# Acyl carrier protein under an antibody: questions at the interface

## The helical face and the antibody over it

The surface this binder covers is mostly helical: a ridge of the target with greasy patches and a generous share of acidic side chains. The target is a bacterial acyl carrier protein, possibly one domain of a longer chain. The binder is an antibody Fv, with a heavy chain (HC) and a light chain (LC), each numbered sequentially from its first residue.

Target: MENRIKEIIVAILKESGNYKEDIKFEPSSHLRDDLGMDSFNLAELTVYVEEEFDIDIFEDGIVNTVSEIYAKLSK

Starting antibody, HC then LC: VH: QVQLVQSGAEVKKPGSSVKVSCKASGGNFRRADISWVRQAPGQGLEWMGRILARFGVTNYAQKFQGRVTITADKSTSTAYMELSSLRSEDTAVYYCARLFPKPDGDYILIEKVVWGQGTAVTVSS VL: DIQMTQSPSSLSASVGDRVTITCRASQSISSYLSWYQQKPGKAPKLLIYAASRLQSGVPSRFSGSGSGTDFTLTITSLQPEDFATYYCQQSYGPTYTFGQGTKVEIK

The predicted pose of the binder on its target:
Amino acid sequence: MENRIKEIIVAILKESGNYKEDIKFEPSSHLRDDLGMDSFNLAELTVYVEEEFDIDIFEDGIVNTVSEIYAKLSK
Amino acid sequence: QVQLVQSGAEVKKPGSSVKVSCKASGGNFRRADISWVRQAPGQGLEWMGRILARFGVTNYAQKFQGRVTITADKSTSTAYMELSSLRSEDTAVYYCARLFPKPDGDYILIEKVVWGQGTAVTVSS
Amino acid sequence: DIQMTQSPSSLSASVGDRVTITCRASQSISSYLSWYQQKPGKAPKLLIYAASRLQSGVPSRFSGSGSGTDFTLTITSLQPEDFATYYCQQSYGPTYTFGQGTKVEIK
Repeated sequence: MENRIKEIIVAILKESGNYKEDIKFEPSSHLRDDLGMDSFNLAELTVYVEEEFDIDIFEDGIVNTVSEIYAKLSK
Repeated sequence: QVQLVQSGAEVKKPGSSVKVSCKASGGNFRRADISWVRQAPGQGLEWMGRILARFGVTNYAQKFQGRVTITADKSTSTAYMELSSLRSEDTAVYYCARLFPKPDGDYILIEKVVWGQGTAVTVSS
Repeated sequence: DIQMTQSPSSLSASVGDRVTITCRASQSISSYLSWYQQKPGKAPKLLIYAASRLQSGVPSRFSGSGSGTDFTLTITSLQPEDFATYYCQQSYGPTYTFGQGTKVEIK
């Protein structure tokens, strides 16, 4: 599950030209500030996660970090 | 089986605006990725912009930035494209297209695209 | 926006010919490239996605290749129904620009 979330985020960043090879992908990483996701990327993320896991990670409020995504998925 | 049905042909005066609708049936519109593409007579395809319905976030081609507005109404499963300050060179067929992007490993694949039937817009004085 | 340049702008060929169309991106787009076929009065039809993957129902005489900046669509045995205009489109983003198109005329 966690490895798949990383793959999806990397795929989004690569497709949008925002991917950096030296990114620090950690549970504490901020989606915007550390991983460089913009608003469109975040919308893509929630769509892909909902399609694959049947969970809307933004349904209950703002998600800012990778660990918050993991918390939504582990329920 | 997703289908996209667009609003009918329009004739407009220079300086006015046009708003074309694109109603989706089938599929989950809440997560829809919709592009708008136009084609002037005898010319190629020109990408105008896209919207993700989930948050209403948009990206526009630089040429149309400031003149185009793309919106989505999830309650009616309808996307809209509005183009303002119309000129004769805006005469074209306007298409909506729903993309189905899918992450596969660390790639995004767009394996499927569904097109609307097109809306002819004529701008003449 | 990423510019996509197709060549040639048009060509004439006979049934059975091998036809090659090229598309060049103004920057690397990895393999985020699609090929579309459009016949007069119709919406475009997706032929190839991810540079080289055939869409379901597309004849195997169509193939795509390339990555980075240079891409090719090939029709190995041109058929009468292949009369159309072909477009490349990048989906590297954030905008999804098309090439200017290549018109293929059947003699």

In the starting model, HC Arg30, Arg31, Arg50 and Arg54 pair with target acids Glu44, Glu50, Glu51 and Asp56. HC Leu52 and Phe55 rest on greasy target residues around Phe40, Ala43 and Phe58. The CDR-H3 loop runs along target Arg4, Ile8, Val10, Ala11, Lys14 and Tyr48, while the LC meets Glu15.

Every structure here is modelled, and every change in binding is a computer's estimate from predicted interfaces, not a measurement. Whether any of these antibodies really binds is unknown. Each round tests its substitutions on the running best, the strongest design so far by prediction.

## Heavy-chain loops H2 and H3

Q: In round 1, what does proline do in place of HC Ala53, in CDR-H2?

A: Predicted affinity falls, and the starting design remains the running best. Neither alanine nor proline makes a steady contact with the target, so the contacts do not explain the drop. Proline's stiffer backbone may disturb the loop, but that is only an inference.

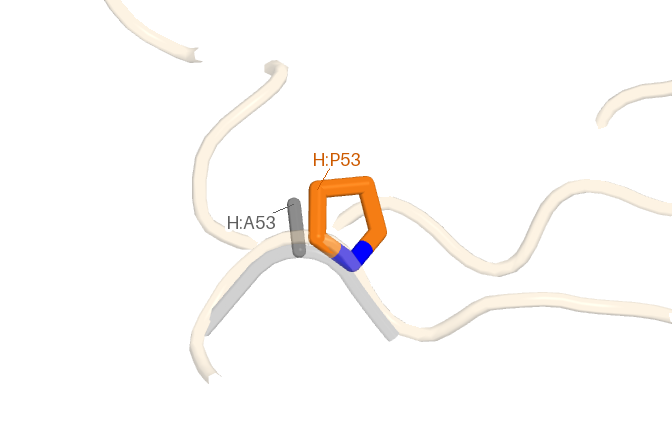
Close-up of proline in place of HC Ala53, old side chain gray and new one orange, with no target residue (blue) near enough to be drawn. These views use one predicted model apiece and draw its polar contacts as dashes; the text counts only contacts that most of the models share.

Q: Round 2 moves to CDR-H3. What follows from leucine in place of HC Gly105?

A: Predicted affinity falls sharply, so the substitution is dropped. The backbone hydrogen bond from position 105 to target Arg4 survives. Elsewhere, HC Arg31 loses its salt bridge with Glu51, HC Arg54 swaps contact with Val47 for a salt bridge with Glu50, and HC Phe55 leaves Phe58. Glycine has no side chain, so the added bulk is probably the burden.

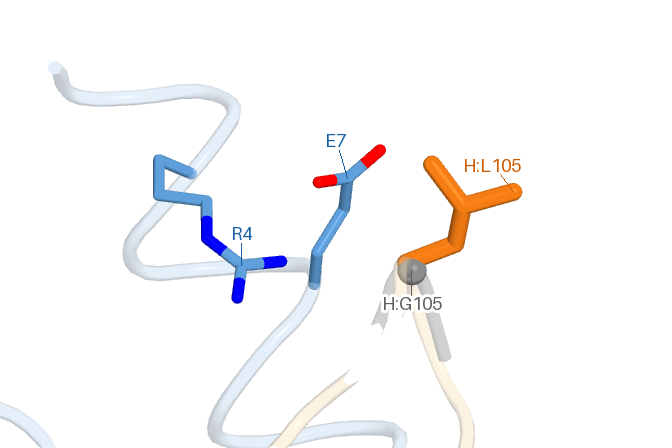
Close-up of leucine in place of HC Gly105, with target Arg4 and Glu7.

Q: Round 3 returns to CDR-H2. How does isoleucine fare in place of HC Val57?

A: Predicted affinity falls, and the running best is unchanged. Valine touches target Ser39 and Phe40; isoleucine keeps only Phe40. The extra carbon seems to buy no new contact here, which suggests that more bulk alone is not useful.

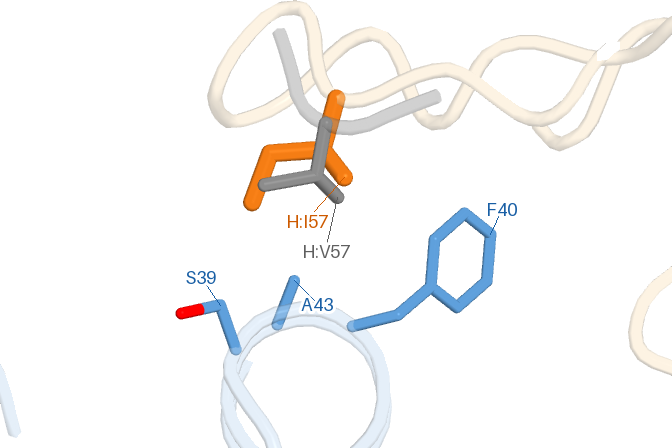
Close-up of isoleucine in place of HC Val57, with target Ser39, Phe40 and Ala43.

Q: What if, in round 4, HC Gly105 gives way to glutamine, a polar side chain?

A: Predicted affinity falls again, though less steeply than with leucine, and the glycine is kept. The backbone hydrogen bond to target Arg4 is still there, while HC Arg31 loses its salt bridge with Glu51. Glutamine's side chain adds no steady contact of its own, so polarity does not appear to pay for the added size.

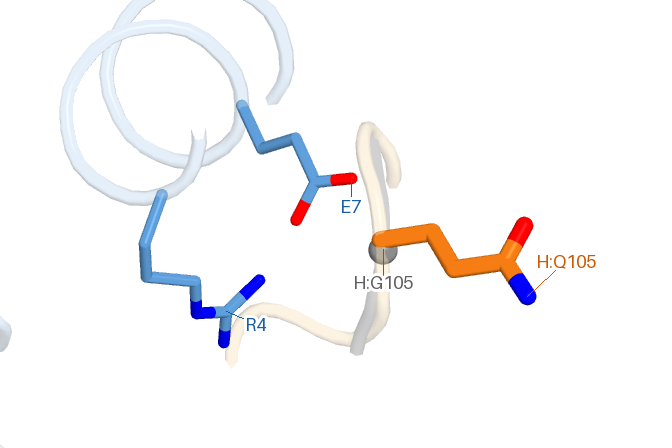
Close-up of glutamine in place of HC Gly105, with target Arg4 and Glu7.

Q: In round 5, serine stands in place of HC Arg54, in CDR-H2. What happens?

A: There is a large fall in predicted affinity, and arginine stays. It had lain against target Thr46 and Val47 and formed a salt bridge with Asp56. Serine just grazes Val47, and neighboring HC Val57 loses Ser39. The likely reason is size: serine is too short to fill the space arginine occupied.

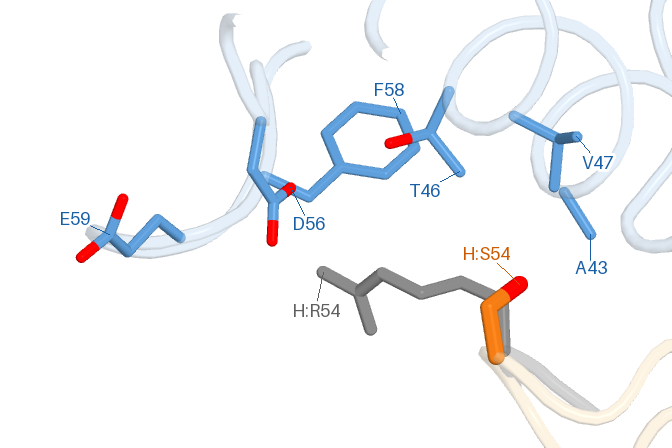
Close-up of serine in place of HC Arg54, with target Ala43, Thr46, Val47, Asp56, Phe58 and Glu59.

Q: Round 6 combines valine in place of HC Arg50, methionine in place of HC Arg54 and tyrosine in place of HC Pro103. Where does that lead?

A: Predicted affinity falls steeply, and none of the three is carried forward. The model cannot place the variant dependably, so its new contacts cannot be read. What is at stake is clearer: Arg50's salt bridge with target Glu44, Arg54's with Asp56, and Pro103's contacts with Ile8 and Tyr48. Removing two positive charges beside acids is a plausible cost, but the round cannot divide the blame.

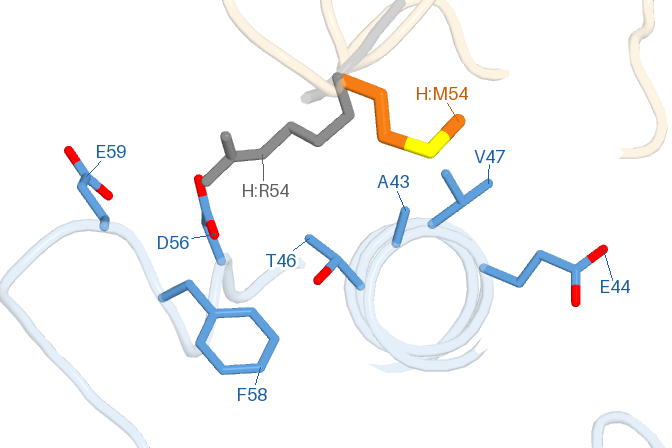
Close-up of methionine in place of HC Arg54, with target Ala43, Glu44, Thr46, Val47, Asp56, Phe58 and Glu59.

Q: Round 7 puts phenylalanine in place of HC Leu52, also in CDR-H2. Does the larger greasy side chain suit the spot?

A: Not by prediction: affinity drops a long way, and leucine is retained. Leucine sits against target Phe40, Ala43 and Glu44. With phenylalanine the modelled complex loses its reliable placement. The aromatic ring may simply be too large for a space that leucine fills.

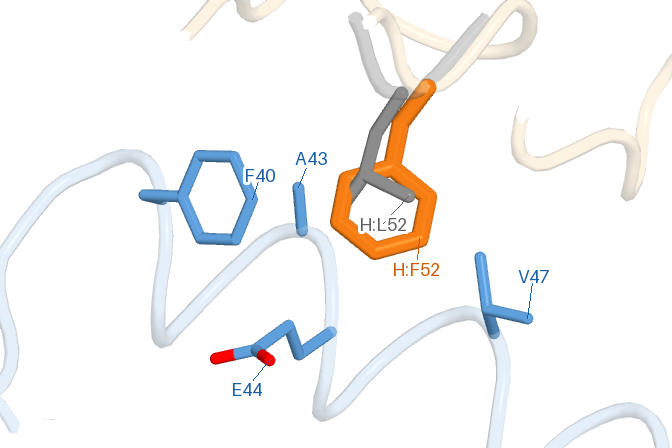
Close-up of phenylalanine in place of HC Leu52, with target Phe40, Ala43, Glu44 and Val47.

## Across the heavy and light chains

Q: Round 8 spans three loops: tyrosine in place of HC Arg30 in CDR-H1, methionine in place of HC Ile108 in CDR-H3, and asparagine in place of LC Ser91 in CDR-L3. What is the result?

A: Predicted affinity falls, and the running best holds. Arg30's salt bridges with target Glu50 and Asp56 become one hydrogen bond to Glu50. Met108 keeps Ala11, Glu15 and Tyr48 and adds Ile12, while LC position 91 only brushes Glu15 either way. LC Tyr32 gains Lys14, yet HC Arg31 loses its salt bridge with Glu51. Losing a positive charge near acids may matter most, though the substitutions were not separated.

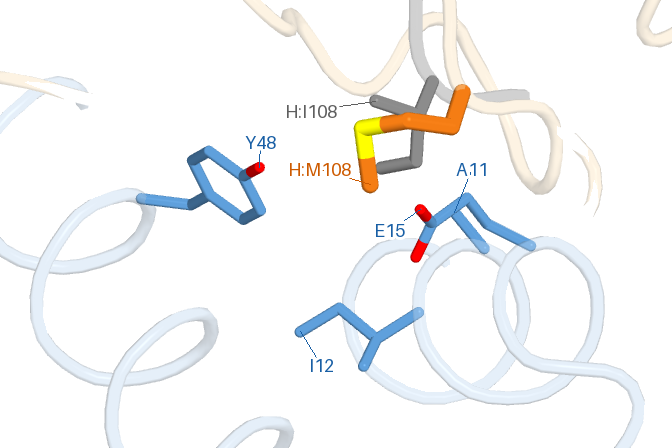
Close-up of methionine in place of HC Ile108, with target Ala11, Ile12, Glu15 and Tyr48.

Q: In round 9, leucine alone replaces HC Pro103, in CDR-H3. What changes?

A: Predicted affinity holds level, so the running best is not replaced. Leucine keeps proline's contacts with target Ile8 and Tyr48 but loses the backbone hydrogen bond to Arg4. Nearby, HC Asp106 reaches Glu7 and HC Ile108 reaches Ile12, while HC Arg31 gives up Glu51. Gains and losses appear to cancel.

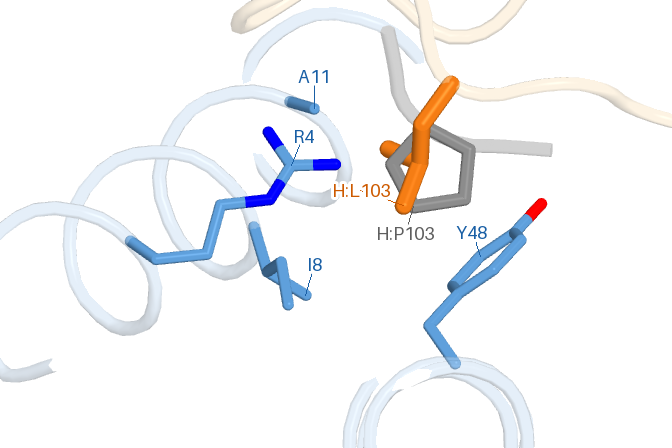
Close-up of leucine in place of HC Pro103, with target Arg4, Ile8, Ala11 and Tyr48.

Q: Round 10 makes three substitutions: glycine in place of HC Phe55, alanine in place of HC Pro103 and aspartate in place of HC Gly105. How does the design respond?

A: Predicted affinity falls heavily, and the set is discarded. No trustworthy placement emerges for the variant. Before the change, Phe55 covers target Leu42, Ala43 and Phe58, a greasy contact that glycine, lacking a side chain, cannot supply. That is a reasonable suspect, but the other two substitutions may share the cost.

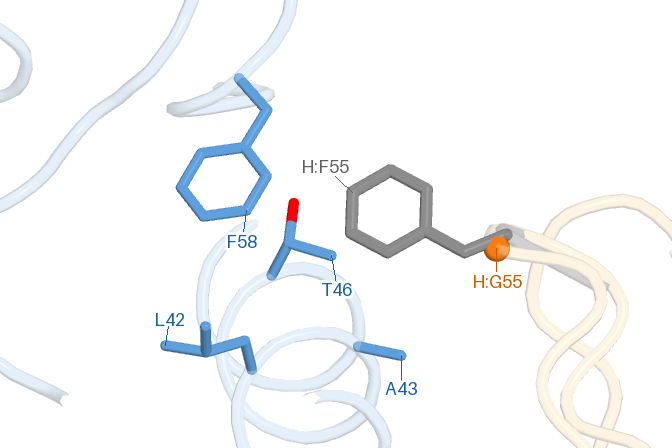
Close-up of glycine in place of HC Phe55, the variant laid onto the earlier design's pose, with target Leu42, Ala43, Thr46 and Phe58.

Q: What does round 11 show for proline in place of HC Tyr107, in CDR-H3?

A: A large fall in predicted affinity, with tyrosine kept. Tyr107 makes only a light contact with target Ala11, so lost contact hardly accounts for the size of the effect. The variant has no dependable modelled placement. Proline's rigidity may upset the loop, though the contacts cannot confirm it.

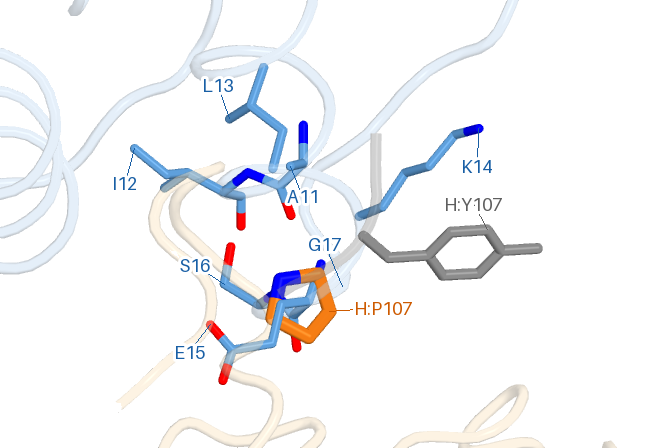
Close-up of proline in place of HC Tyr107, the variant laid onto the earlier design's pose, with target Ala11, Ile12, Leu13, Lys14, Glu15, Ser16 and Gly17.

Q: Round 12 brings leucine in place of HC Arg30, leucine in place of HC Phe55 and tryptophan in place of LC Tyr92. What comes of the trio?

A: Predicted affinity falls far, and the running best stands. Leu30 loses both salt bridges, to target Glu50 and Asp56, and only skims Val47. Leu55 keeps Ala43 but not Leu42 or Phe58. LC Trp92 touches Lys14 and Glu15 lightly, no longer reaching Ser16 or Gly17. The lost charge pairing and aromatic contact both fit the fall, without showing which weighs more.

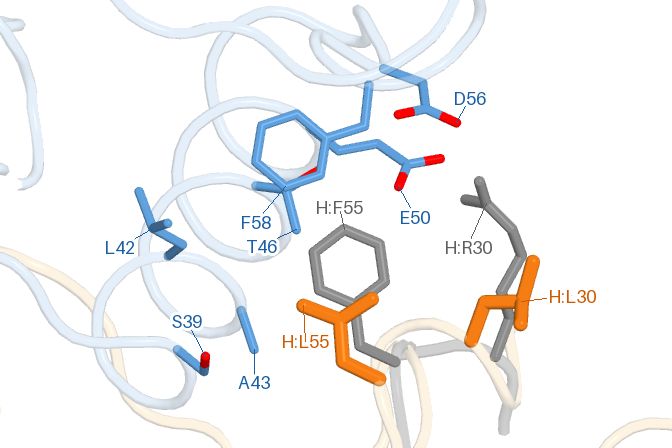
Close-up of leucine in place of HC Phe55 and leucine in place of HC Arg30, with target Ser39, Leu42, Ala43, Thr46, Glu50, Asp56 and Phe58.

Q: In round 13, phenylalanine takes the place of HC Pro103. Is an aromatic ring tolerated there?

A: The prediction says no: affinity falls sharply, and proline remains. Its contacts with target Arg4, Ile8 and Tyr48 cannot be compared with new ones, because the variant's placement is unreliable. Since leucine held level here, greasiness is not the obvious problem; the ring's size may be.

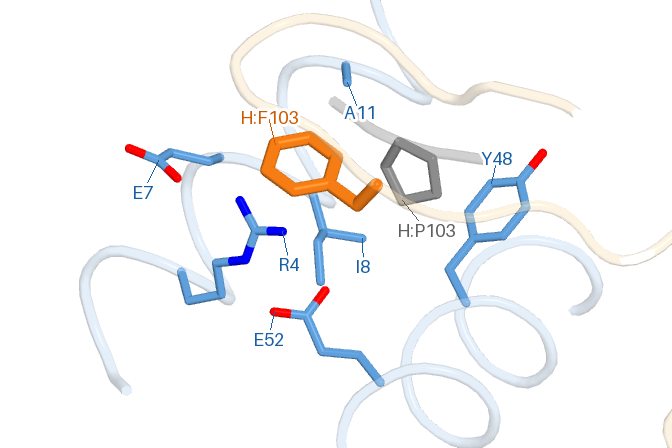
Close-up of phenylalanine in place of HC Pro103, with target Arg4, Glu7, Ile8, Ala11, Tyr48 and Glu52.

Q: Round 14 tries methionine, long and flexible, in place of HC Gly105. What is the effect?

A: Predicted affinity drops by a wide margin, and glycine is kept once more. The backbone hydrogen bond to target Arg4 persists, but the whole modelled placement shifts. HC Arg54 loses Val47 and HC Val57 loses Ser39. As with leucine and glutamine, a side chain at this position seems to cost more than it returns.

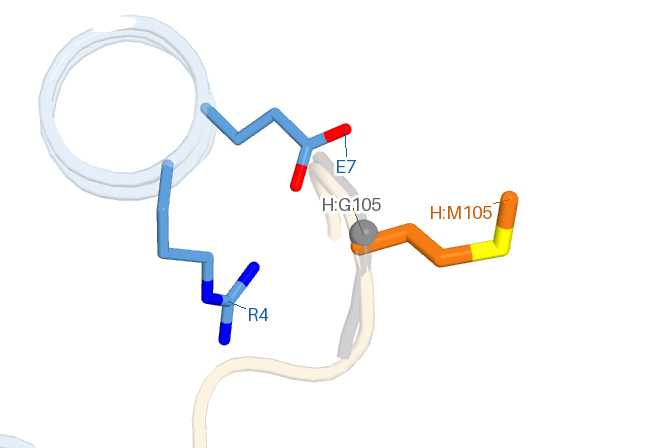
Close-up of methionine in place of HC Gly105, with target Arg4 and Glu7.

## H2, H3 and the light-chain edge

Q: Round 15 joins isoleucine in place of HC Arg54, proline in place of HC Val57 and valine in place of HC Pro103. What is the outcome?

A: Predicted affinity rises, and this becomes the running best. Ile54 gives up the salt bridge with target Asp56 but keeps Thr46 and Val47 and adds Ala43. Pro57 trades Ser39 for Ala43 while holding Phe40. Val103 retains the backbone hydrogen bond to Arg4 and the contacts with Ile8 and Tyr48. A better greasy fit is the likely reason, though credit belongs to the set.

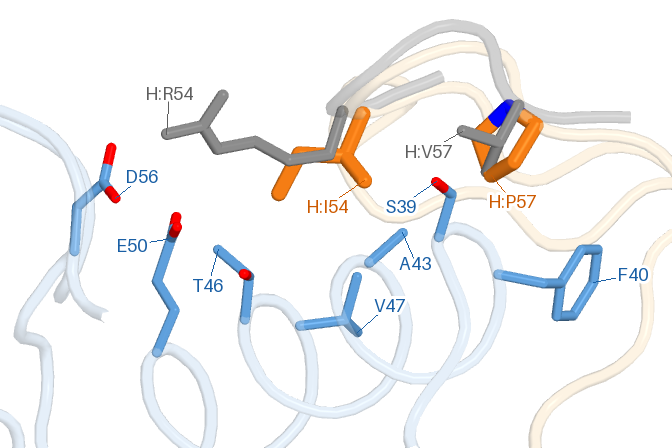
Close-up of isoleucine in place of HC Arg54 and proline in place of HC Val57, with target Ser39, Phe40, Ala43, Thr46, Val47, Glu50 and Asp56.

Q: Working from that design, round 16 places aspartate at HC Leu52, leucine at HC Pro101 and serine at LC Tyr96. What happens?

A: Predicted affinity falls greatly, and all three are left behind. The variant cannot be placed with confidence. Leu52 had rested on target Phe40, Ala43 and Glu44, Pro101 on Tyr48, and LC Tyr96 had hydrogen-bonded to Glu15. An acid set among greasy residues and beside Glu44 is an unpromising exchange, but the round does not isolate it.

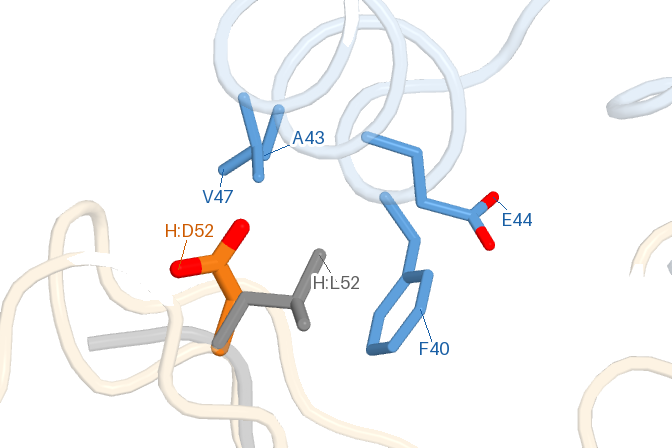
Close-up of aspartate in place of HC Leu52, the variant laid onto the earlier design's pose, with target Phe40, Ala43, Glu44 and Val47.

Q: Round 17 changes only the LC: tryptophan in place of Tyr96, in CDR-L3. Which way does it go?

A: Predicted affinity rises, and tryptophan joins the running best. Tyr96's hydrogen bond to target Glu15 disappears, leaving a slight touch. In exchange, LC Tyr32 gains Lys14, and LC Gly93 forms a backbone-to-backbone hydrogen bond with Glu15. The benefit may therefore come through neighboring residues rather than tryptophan's own contact.

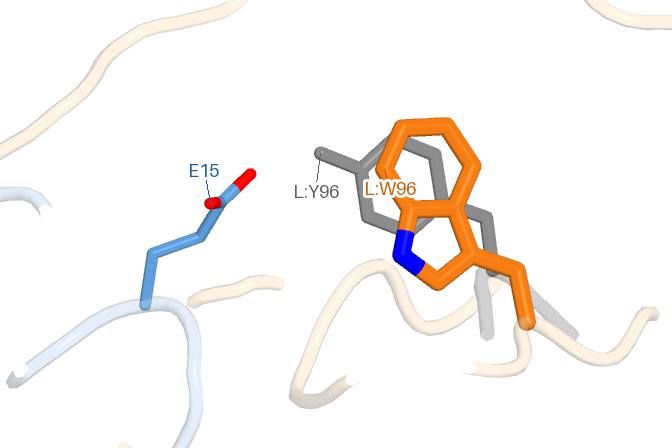
Close-up of tryptophan in place of LC Tyr96, with target Glu15.

Q: Round 18 puts lysine in place of HC Arg30, leucine in place of HC Pro57 and proline in place of HC Asp106. How does it compare?

A: Predicted affinity falls, and the running best is untouched. Lys30 preserves both salt bridges, to target Glu50 and Asp56. Leu57 exchanges Ala43 for Ser39. Pro106 loses the salt bridge with Lys14, and HC Gly105 loses its backbone hydrogen bond to Arg4. The missing negative charge opposite Lys14 is a likely contributor, not a proven one.

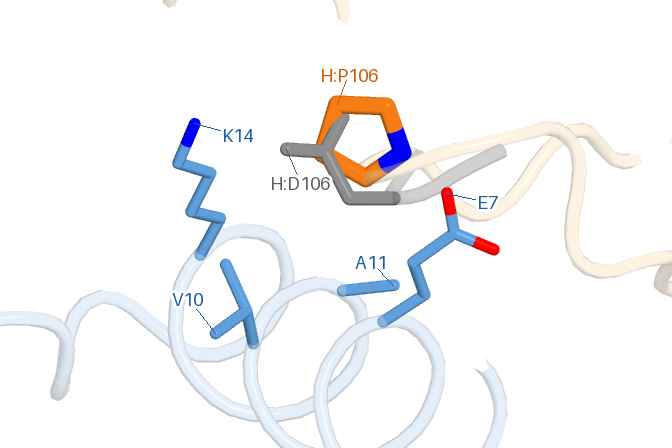
Close-up of proline in place of HC Asp106, with target Glu7, Val10, Ala11 and Lys14.

## What this target wants from a binder

The overall best is the design from round 17, carrying HC Ile54, Pro57 and Val103 with LC Trp96. Its predicted affinity is far above the start's.

Final antibody, HC then LC: VH: QVQLVQSGAEVKKPGSSVKVSCKASGGNFRRADISWVRQAPGQGLEWMGRILAIFGPTNYAQKFQGRVTITADKSTSTAYMELSSLRSEDTAVYYCARLFPKVDGDYILIEKVVWGQGTAVTVSS VL: DIQMTQSPSSLSASVGDRVTITCRASQSISSYLSWYQQKPGKAPKLLIYAASRLQSGVPSRFSGSGSGTDFTLTITSLQPEDFATYYCQQSYGPTWTFGQGTKVEIK

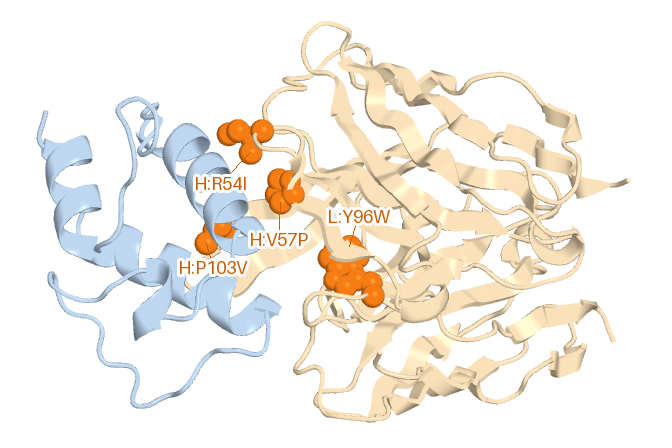
The whole final complex, target pale blue and binder pale orange, with the side chains that differ from the start as orange spheres.

The predictions favor a greasy CDR-H2 center flanked by charge. At HC 52, leucine suits target Phe40 and Ala43; phenylalanine does badly alone, and aspartate does badly in company. HC Phe55 appears worth keeping, though both of its replacements came in mixed sets. At HC 54, serine is clearly poor, while isoleucine belongs to a successful trio. Proline at HC 57 shares that credit.

Around target Glu44, Glu50, Glu51 and Asp56, the model favors positive side chains at HC 30, 31 and 50. This advice is tentative, since 31 was never changed and the others changed only in groups. HC Asp106 offers the opposite charge to target Lys14, again with support only from a combined round.

In CDR-H3, HC 105 should stay glycine: leucine, methionine and glutamine each lower predicted affinity alone. HC 103 appears to accept a modest greasy residue, with leucine level and valine in the successful trio, but not phenylalanine. New prolines at HC 53 and 107 are best avoided. On the light chain, tryptophan at LC 96 is favored, with LC Tyr32 and Gly93 meeting target Glu15.